# Side-chain requirements of a minibinder against an NYN domain-containing protein

A methionine lies among the nonpolar helical residues that mark the binding site on the target, an NYN domain-containing protein from Alphaproteobacteria. Aliphatic and aromatic side chains keep it company, charged residues border them, and the site extends onto strands rich in lysine. A series of variants of a 94-residue minibinder is ranked here against this surface. Every structure and every effect described is a computed prediction, and none rests on a binding measurement.

Target sequence: MFYKDENLALFIDGPNFYSTARALQFDVDYKRLLEAFQTKGRLLRASYFTPLADTDDHVAIRPLVDWMQYNGWNVVTKPAKVFEAEDGRKRIKGNTDIEMAVEVMKLAPAIAHAVLFTGNRDFTPLVTFLQERGTRVTVVSSMRTQPPMIADDLRRAADAFVELDTLRDAIARKARDGAAA

Starting binder sequence: MTKQAKLVYDTLSKAARLNSGPDDYEATEDVVKYYITFKGNKYLLSLVEDEETGDYYVEATPVINGEIAEEALSDSALLEFVIDLFADLLKREQ

Predicted complex (target, then binder):
């Protein structure tokens, strides 16, 4: 439930959220996402958290990060270390979960409602922390992926759960069905 | 030090100081280590600088019977630990 005059903030666990949208087979338009929530309350902060690695796979996310920094998002990045495992596969060491949790907890006194875009159960203690201090928590993730991206513990702890697939029409990239290109 | 690493470092250093201060600490150019007691358990908190990036990350390793455990907390356990430690800091603030 959203209240029009409440102080609201968005916090996006970048890798988890990106994987969730990909599993639902749509791409998120982060301008539309921001706009969708600007109408739901007084949006104080929209933060996106992701590690960045200097690999071909992570080169694709750098344009998104660059765009977000100029378009209303507080982007928090952290260099990730890339190394090869003994099986020859590239592995990435690094995550931004601690940075996300700390920023959420620091901002908590200023917000009435935190929207966490993650399905990761490891954030369950953060939900409890916020609730104990009077901040309502909405979790955005999906039960419609296989396996479900939302952990049951996290869903049960949150004040509300929003199925990401229900936001598709509001936040997905509009296909430019080739007619205008 | 990046803004991100400084934030994590400052947060954990404050929490360590507010929990009766570190039992001891050790610093090199790349690593700062704090021995702290939190809720009756001892931990070695390490703020480690990545030589390749210059950024810092945090590790916490239990200290049991005066010995440092073989493994630091997993990512999941570390996140919970940081949340608990920061929550305690915020209680003392007010």
């Amino acid at each position: 439930m959203f209240y029009k005059d409440e102080n609201l903030a968005l916090f996006i666990d970048g890798p988890n959220f990106y994987s969730t949208a990909r599993a639902l087979q749509f791409d998120v338009d982060y301008k539309r996402l921001l706009e969708a929530f600007q109408t739901k309350g007084r949006l104080l902060r929209a933060s996106y958290f992701t590690p960045l690695a200097d690999t071909d796979d992570h080169v694709a996310i750098r344009p998104l990060v660059d765009w977000m920094q100029y378009n209303g998002w507080n982007v928090v990045t952290k260099p990730a270390k890339v190394f090869e495992a003994e099986d020859g596969r590239k592995r990435i060491k690094g995550n931004t979960d601690i940075e996300m949790a700390v920023e959420v907890m620091k901002l908590a006194p200023a917000i009435a409602h935190a929207v966490l875009f993650t399905g990761n159960r490891d954030f369950t203690p953060l939900v409890t922390f916020l609730q104990e201090r009077g901040t309502r928590v909405t979790v955005v993730s999906s039960m419609r992926t296989q396996p479900p991206m939302i952990a049951d513990d996290l869903r049960r702890a949150a004040d509300a759960f929003v199925e990401l697939d229900t936001l598709r029409d509001a936040i997905a990239r509009k296909a430019r069905d080739g007619a205008a290109a | 030090m990046t803004k991100q690493a400084k934030l994590v470092y400052d947060t954990l250093s404050k929490a360590a100081r507010l929990n009766s201060g570190p039992d001891d600490y050790e610093a090199t150019e790349d690593v700062v280590k704090y021995y702290i007691t939190f809720k009756g358990n001892k931990y070695l908190l390490s703020l480690v600088e990545d030589e390749e990036t210059g950024d810092y990350y945090v590790e916490a390793t239990p200290v049991i019977n005066g010995e440092i455990a073989e493994e630091a907390l997993s990512d999941s356990a570390l996140l919970e630990f940081v949340i608990d430690l920061f929550a305690d800091l915020l209680k003392r603030e007010q």

The starting binder engages the target mainly through two helices. From helix 2, L78, L79 and V82 gather around target I98, I83 and F86 meet the methionine, M105, and A87 and L90 rest on target F129. From helix 1, Q4 reaches the target strand at V76 to K78, while L7 and V8 lie along the target helix bearing E99, V102 and K106. Binder T53 and D55 touch target P79.

Each trial makes a change to the template, meaning the best design so far, and is judged against it.

## 1. E80->P

Placing proline at position 80, in binder helix 2, leaves predicted affinity about the same. The glutamate lies against target P125, whereas the proline lies against target D122. Proline removes both a charge and a backbone hydrogen-bond donor, and its tolerance here may reflect a position near the start of the helix, where that donor matters less. The template keeps E80.

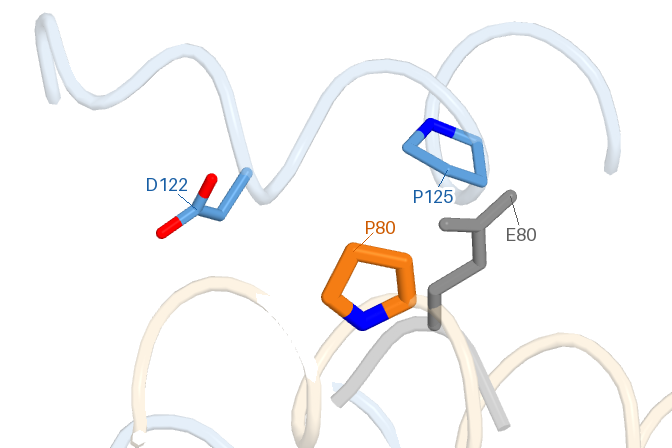
Close-up of E80->P, with the old side chain in gray, the new one in orange, and target residues D122 and P125 in blue. Only one of the repeated predictions is pictured each time, with dashes for its possible hydrogen bonds; the text follows the consensus of the predictions, so the two can differ.

## 2. L79->R

With L79->R, also in helix 2, predicted affinity falls steeply. The leucine sits among target D97, I98, D122 and F123. The arginine variant cannot be placed reliably on the target, so its contacts are unknown. Although the aspartates might seem to invite a positive charge, the result suggests that the site depends more on a nonpolar fit against target I98 and F123. L79 stays.

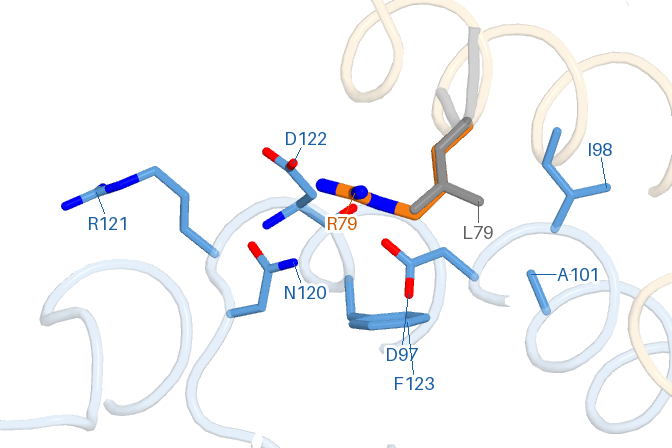
L79->R superimposed on the earlier design's pose, with target residues including D97, I98, D122 and F123.

## 3. L79->H

Histidine at the same position, L79->H, is expected to hurt binding severely. Again, no trustworthy bound arrangement emerges to compare with that of leucine. Histidine is shorter than arginine and largely neutral, so length and charge alone are unlikely to explain both results. Both changes bring polar groups to a place held by a branched hydrocarbon, which is the more plausible common cause. The leucine is retained.

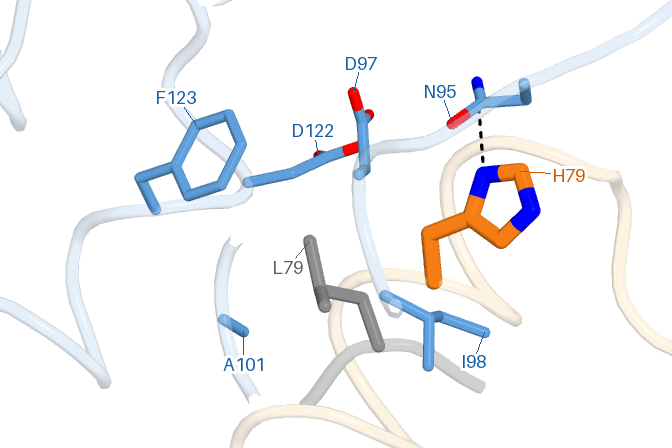
L79->H shown with target N95, D97, I98, A101, D122 and F123.

## 4. V48->Y

Predicted affinity rises when V48->Y is made in binder strand 3. Neither valine nor tyrosine holds a steady contact with the target in this comparison. Elsewhere, binder Y57 comes to lie against target K78, and binder Q4 loses its packing against target E99. The larger ring may adjust how the binder's sheet sits, but the contacts offer no direct explanation. Y48 enters the template.

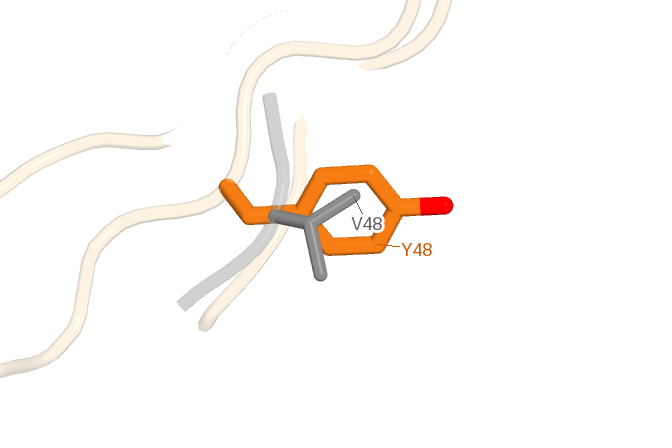
V48->Y in the binder, with no target residue near enough to be shown.

## 5. F86->V

The change F86->V, in helix 2, is expected to help binding greatly. In the template, phenylalanine touches target V102 and M105, and valine keeps only the contact with M105. Meanwhile, T11 of binder helix 1 gains a contact with target V102, and binder D55 loses its contact with target P79.

A reasonable inference is that the ring takes up too much room, and that a compact side chain lets both binder helices settle against the target. A residue that touches more of the target need not make the better interface. V86 is carried forward.

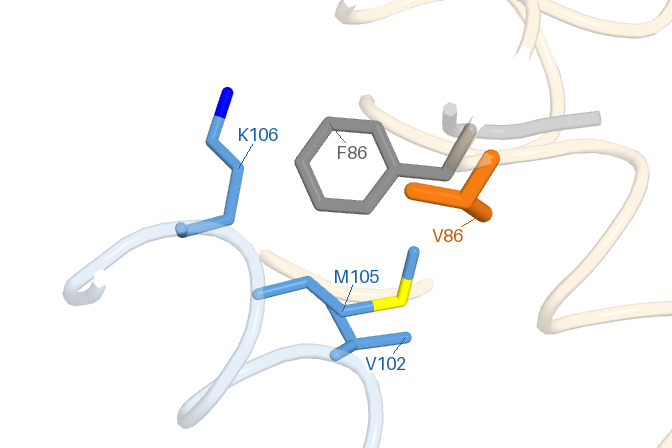
F86->V beside target V102, M105 and K106.

## 6. V86->W

With V86->W, predicted affinity falls sharply. Tryptophan reaches target V102 as well as M105, much as phenylalanine does. Binder V8, T11 and L90, however, lose their respective contacts with target E99, V102 and M105, and a new hydrogen bond from the backbone of binder Y56 to target K78 does not compensate. Both aromatic residues thus rank far below valine, supporting the idea that bulk here holds neighbouring side chains off the target helix. The template keeps V86.

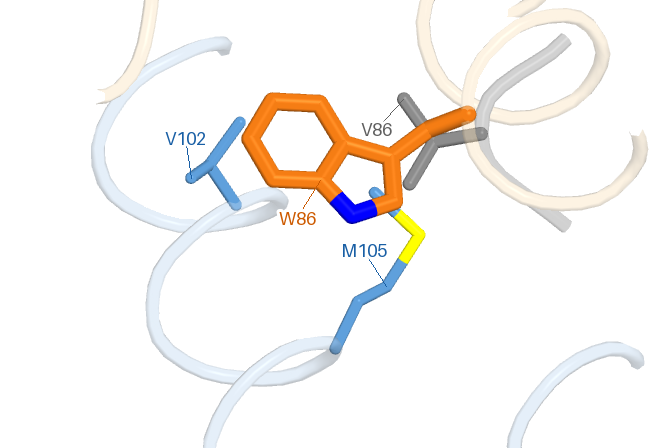
V86->W beside target V102 and M105.

## 7. Y48->W

Enlarging the strand 3 ring through Y48->W makes no appreciable difference to predicted affinity. In the current template, Y48 rests against target F83, and tryptophan does the same. The larger ring finds no additional partner, so either residue appears adequate for this aromatic contact. Y48 remains.

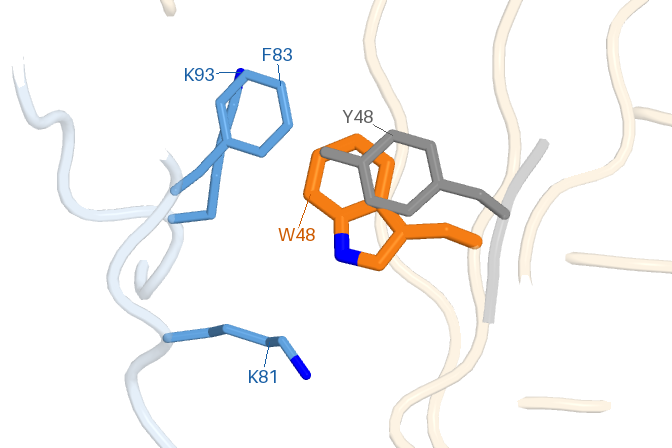
Y48->W with target K81, F83 and K93.

## 8. I83->V

Predicted affinity holds steady with I83->V in helix 2. Isoleucine fits among target A101, M105, P125 and L126, while valine, one carbon smaller, retains M105 and P125. Binder D55 also gains contacts with target K78 and P79. Either the reach to A101 and L126 is dispensable or the gains elsewhere offset its loss. The template retains I83.

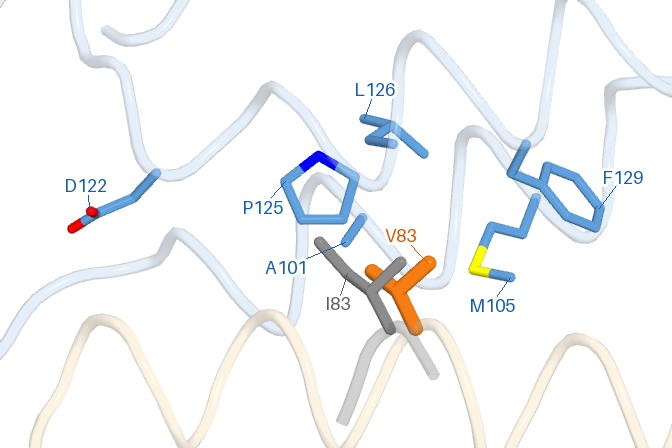
I83->V among target residues including A101, M105, P125 and L126.

## 9. I83->N

Asparagine at this position, I83->N, is expected to hurt binding greatly. Like valine, it keeps target M105 and P125 and gives up A101 and L126. It also forms a hydrogen bond to the backbone of target P125, while binder D55 and the backbone of binder Y56 gain contacts with target K78.

Since valine loses the same packing without penalty, polarity is the likely problem. An amide must shed water to enter this nonpolar patch, and the new hydrogen bond probably does not repay that cost. The change is not adopted.

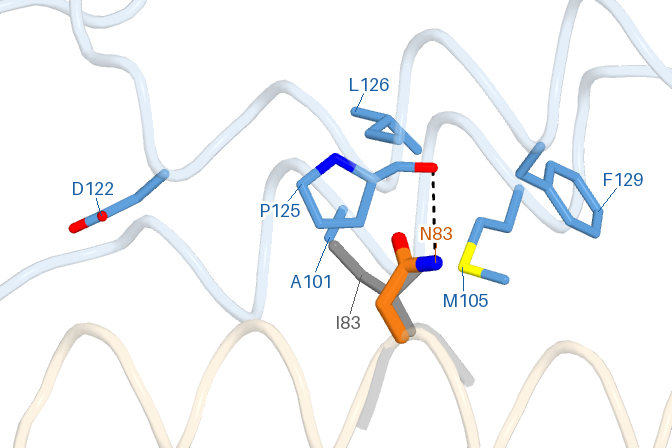
I83->N among target residues including A101, M105, P125 and L126.

## 10. Y48->F

Removing the tyrosine hydroxyl with Y48->F is expected neither to help nor to hurt. Phenylalanine preserves the contact with target F83, which suggests that the hydroxyl contributes little there. All three aromatic residues tried at position 48 rank alike, and the template continues with tyrosine.

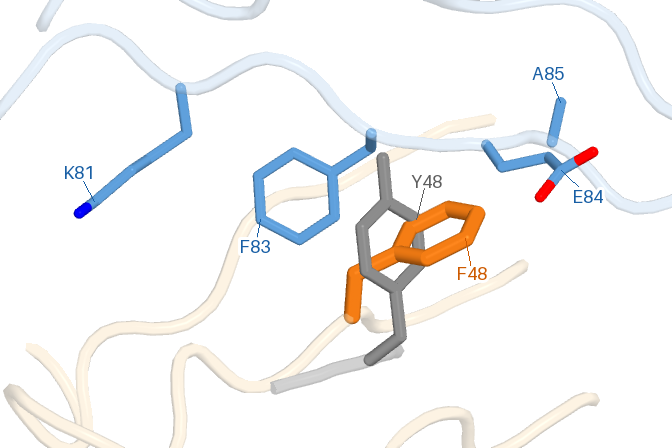
Y48->F with target K81, F83, E84 and A85.

## 11. K3->E

The charge reversal K3->E, in binder helix 1, leaves predicted affinity essentially unchanged. Although the adjacent Q4 belongs to the interface, neither lysine nor glutamate at position 3 engages the target consistently. Successive residues of a helix point in different directions, so such a contrast between neighbours is common. K3 is kept.

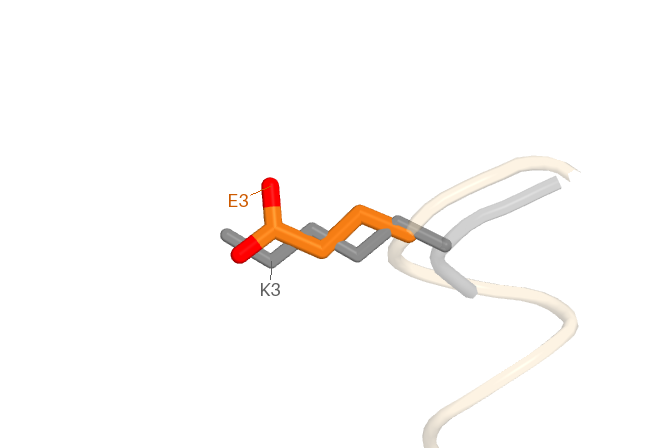
K3->E in the binder, with no target residue within drawing range.

## 12. D88->E

With D88->E in helix 2, predicted affinity stays level. The change preserves the negative charge and lengthens the side chain by one methylene group. Neither residue has a lasting contact with the target, so the extra reach apparently finds nothing to act on. The template keeps D88.

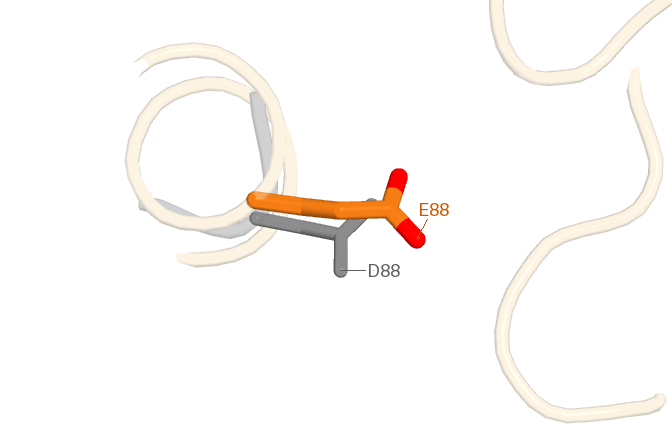
D88->E in the binder, with no target residue close enough to appear.

## 13. Y56->V

In binder strand 4, Y56->V is expected to help binding. Tyrosine only grazes target K78, whereas valine forms a hydrogen bond to it through the binder backbone. The neighbouring binder D55 also comes to pack against that lysine.

Because the bond involves the backbone, the side chain's role is presumably indirect. Valine favors an extended conformation and may hold the strand in a suitable position. The bond alone is no guarantee, since it also appears with tyrosine in the poorly ranked variants of trials 6 and 9. V56 joins the template.

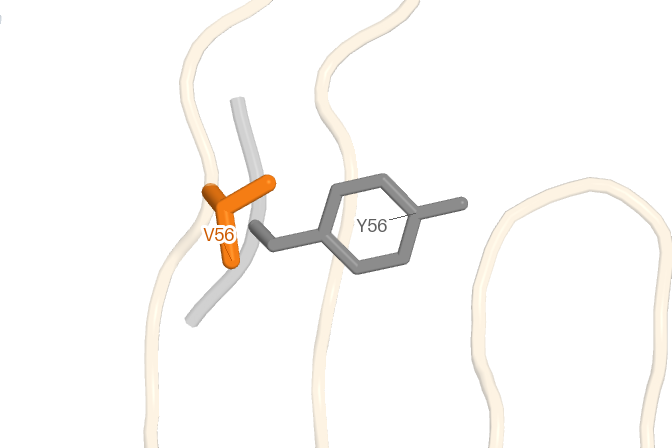
Y56->V in the binder, with no target residue drawn.

## 14. L90->V

Shortening a side chain late in helix 2, L90->V, has little effect on predicted affinity. Leucine spans target M105 and F129, while valine touches only F129. Farther away, binder Y57 parts from target F83, and the backbone of binder V58 loses its hydrogen bond to target K93. The contacts do not show why these losses cost so little. L90 stays.

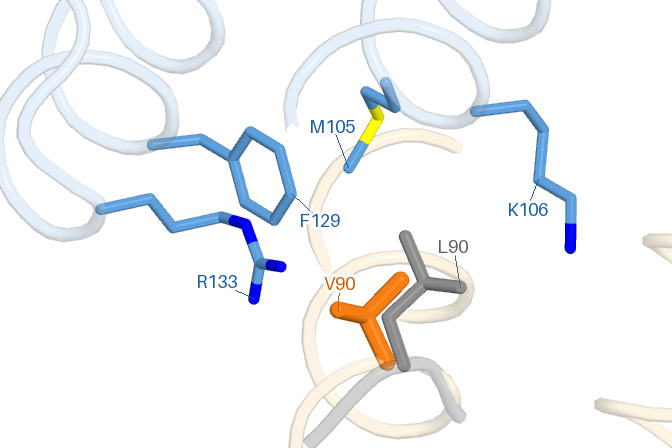
L90->V near target M105, K106, F129 and R133.

## 15. Y48->V

Restoring the starting residue with Y48->V leaves predicted affinity about where it is. Valine gives up the contact with target F83. Also lost are the salt bridge from binder D50 to target K81, the packing of binder Y57 against target F83, and the backbone hydrogen bond from binder V58 to target K93. Binder Q4 gains a hydrogen bond to target E103.

The advantage of tyrosine in trial 4 is therefore not evident once V86 and V56 are present, which suggests that its value depends on the rest of the design. With nothing gained by reverting, the template keeps Y48.

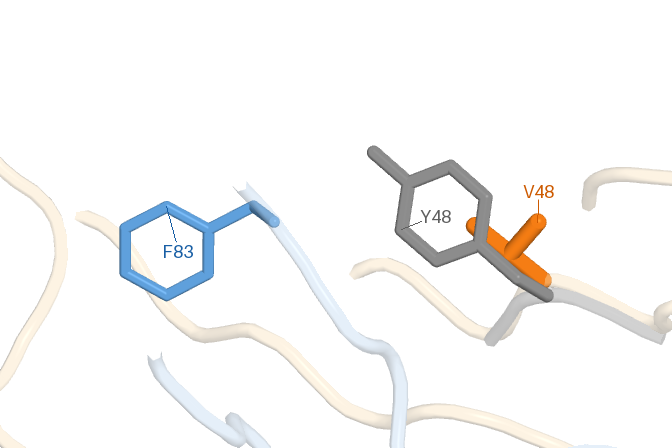
Y48->V alongside target F83.

## 16. F38->L

The change F38->L, in binder strand 2, is expected to be neutral. Neither side chain makes steady contact with the target, and both are hydrophobic, so leucine may serve the same role within the binder. Binder V8 loses its contact with target I98 at no evident cost. F38 is retained.

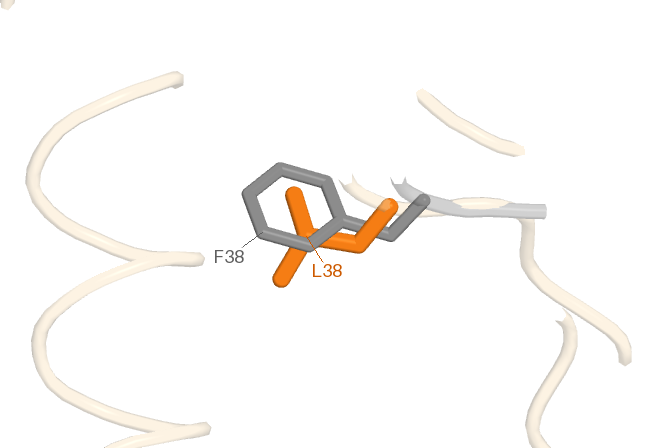
F38->L in the binder, with no target residue near enough to be included.

## The final design and what the target favors

The best design of the series carries V48->Y/Y56->V/F86->V. Its predicted affinity is far above that of the start, and its interface is modelled with confidence.

Final binder sequence: MTKQAKLVYDTLSKAARLNSGPDDYEATEDVVKYYITFKGNKYLLSLYEDEETGDVYVEATPVINGEIAEEALSDSALLEFVIDLVADLLKREQ

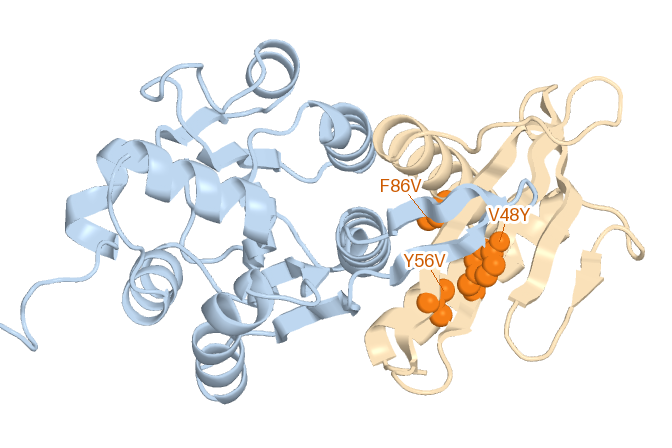
The whole final complex, with the target in pale blue, the binder in pale orange, and side chains that differ from the start as orange spheres.

The predictions favor an aliphatic face on binder helix 2, matched in size to the target's helical patch. Position 79 is best served, among the residues tried, by leucine against target I98 and F123. Position 83 accepts isoleucine or valine against target M105 and P125, and position 86 favors a compact valine against M105. Leucine or valine at position 90 covers target F129. Binder L7, V8 and T11 complete this surface from helix 1, around target V102.

Along the binder's strands, the predictions favor valine at position 56, with its backbone bonded to target K78. An aromatic residue at position 48 can meet target F83, although valine ranks about as well in the final background. The model also shows salt bridges from binder K33, D50 and E59 to target E86, K81 and R91, respectively, but no trial changes those binder residues. Positions 3, 38, 80 and 88 tolerate the changes tried.

What the predictions disfavor most is arginine or histidine at binder position 79, asparagine at 83 even when it forms a hydrogen bond, and a bulky aromatic ring at 86, beside the target's methionine.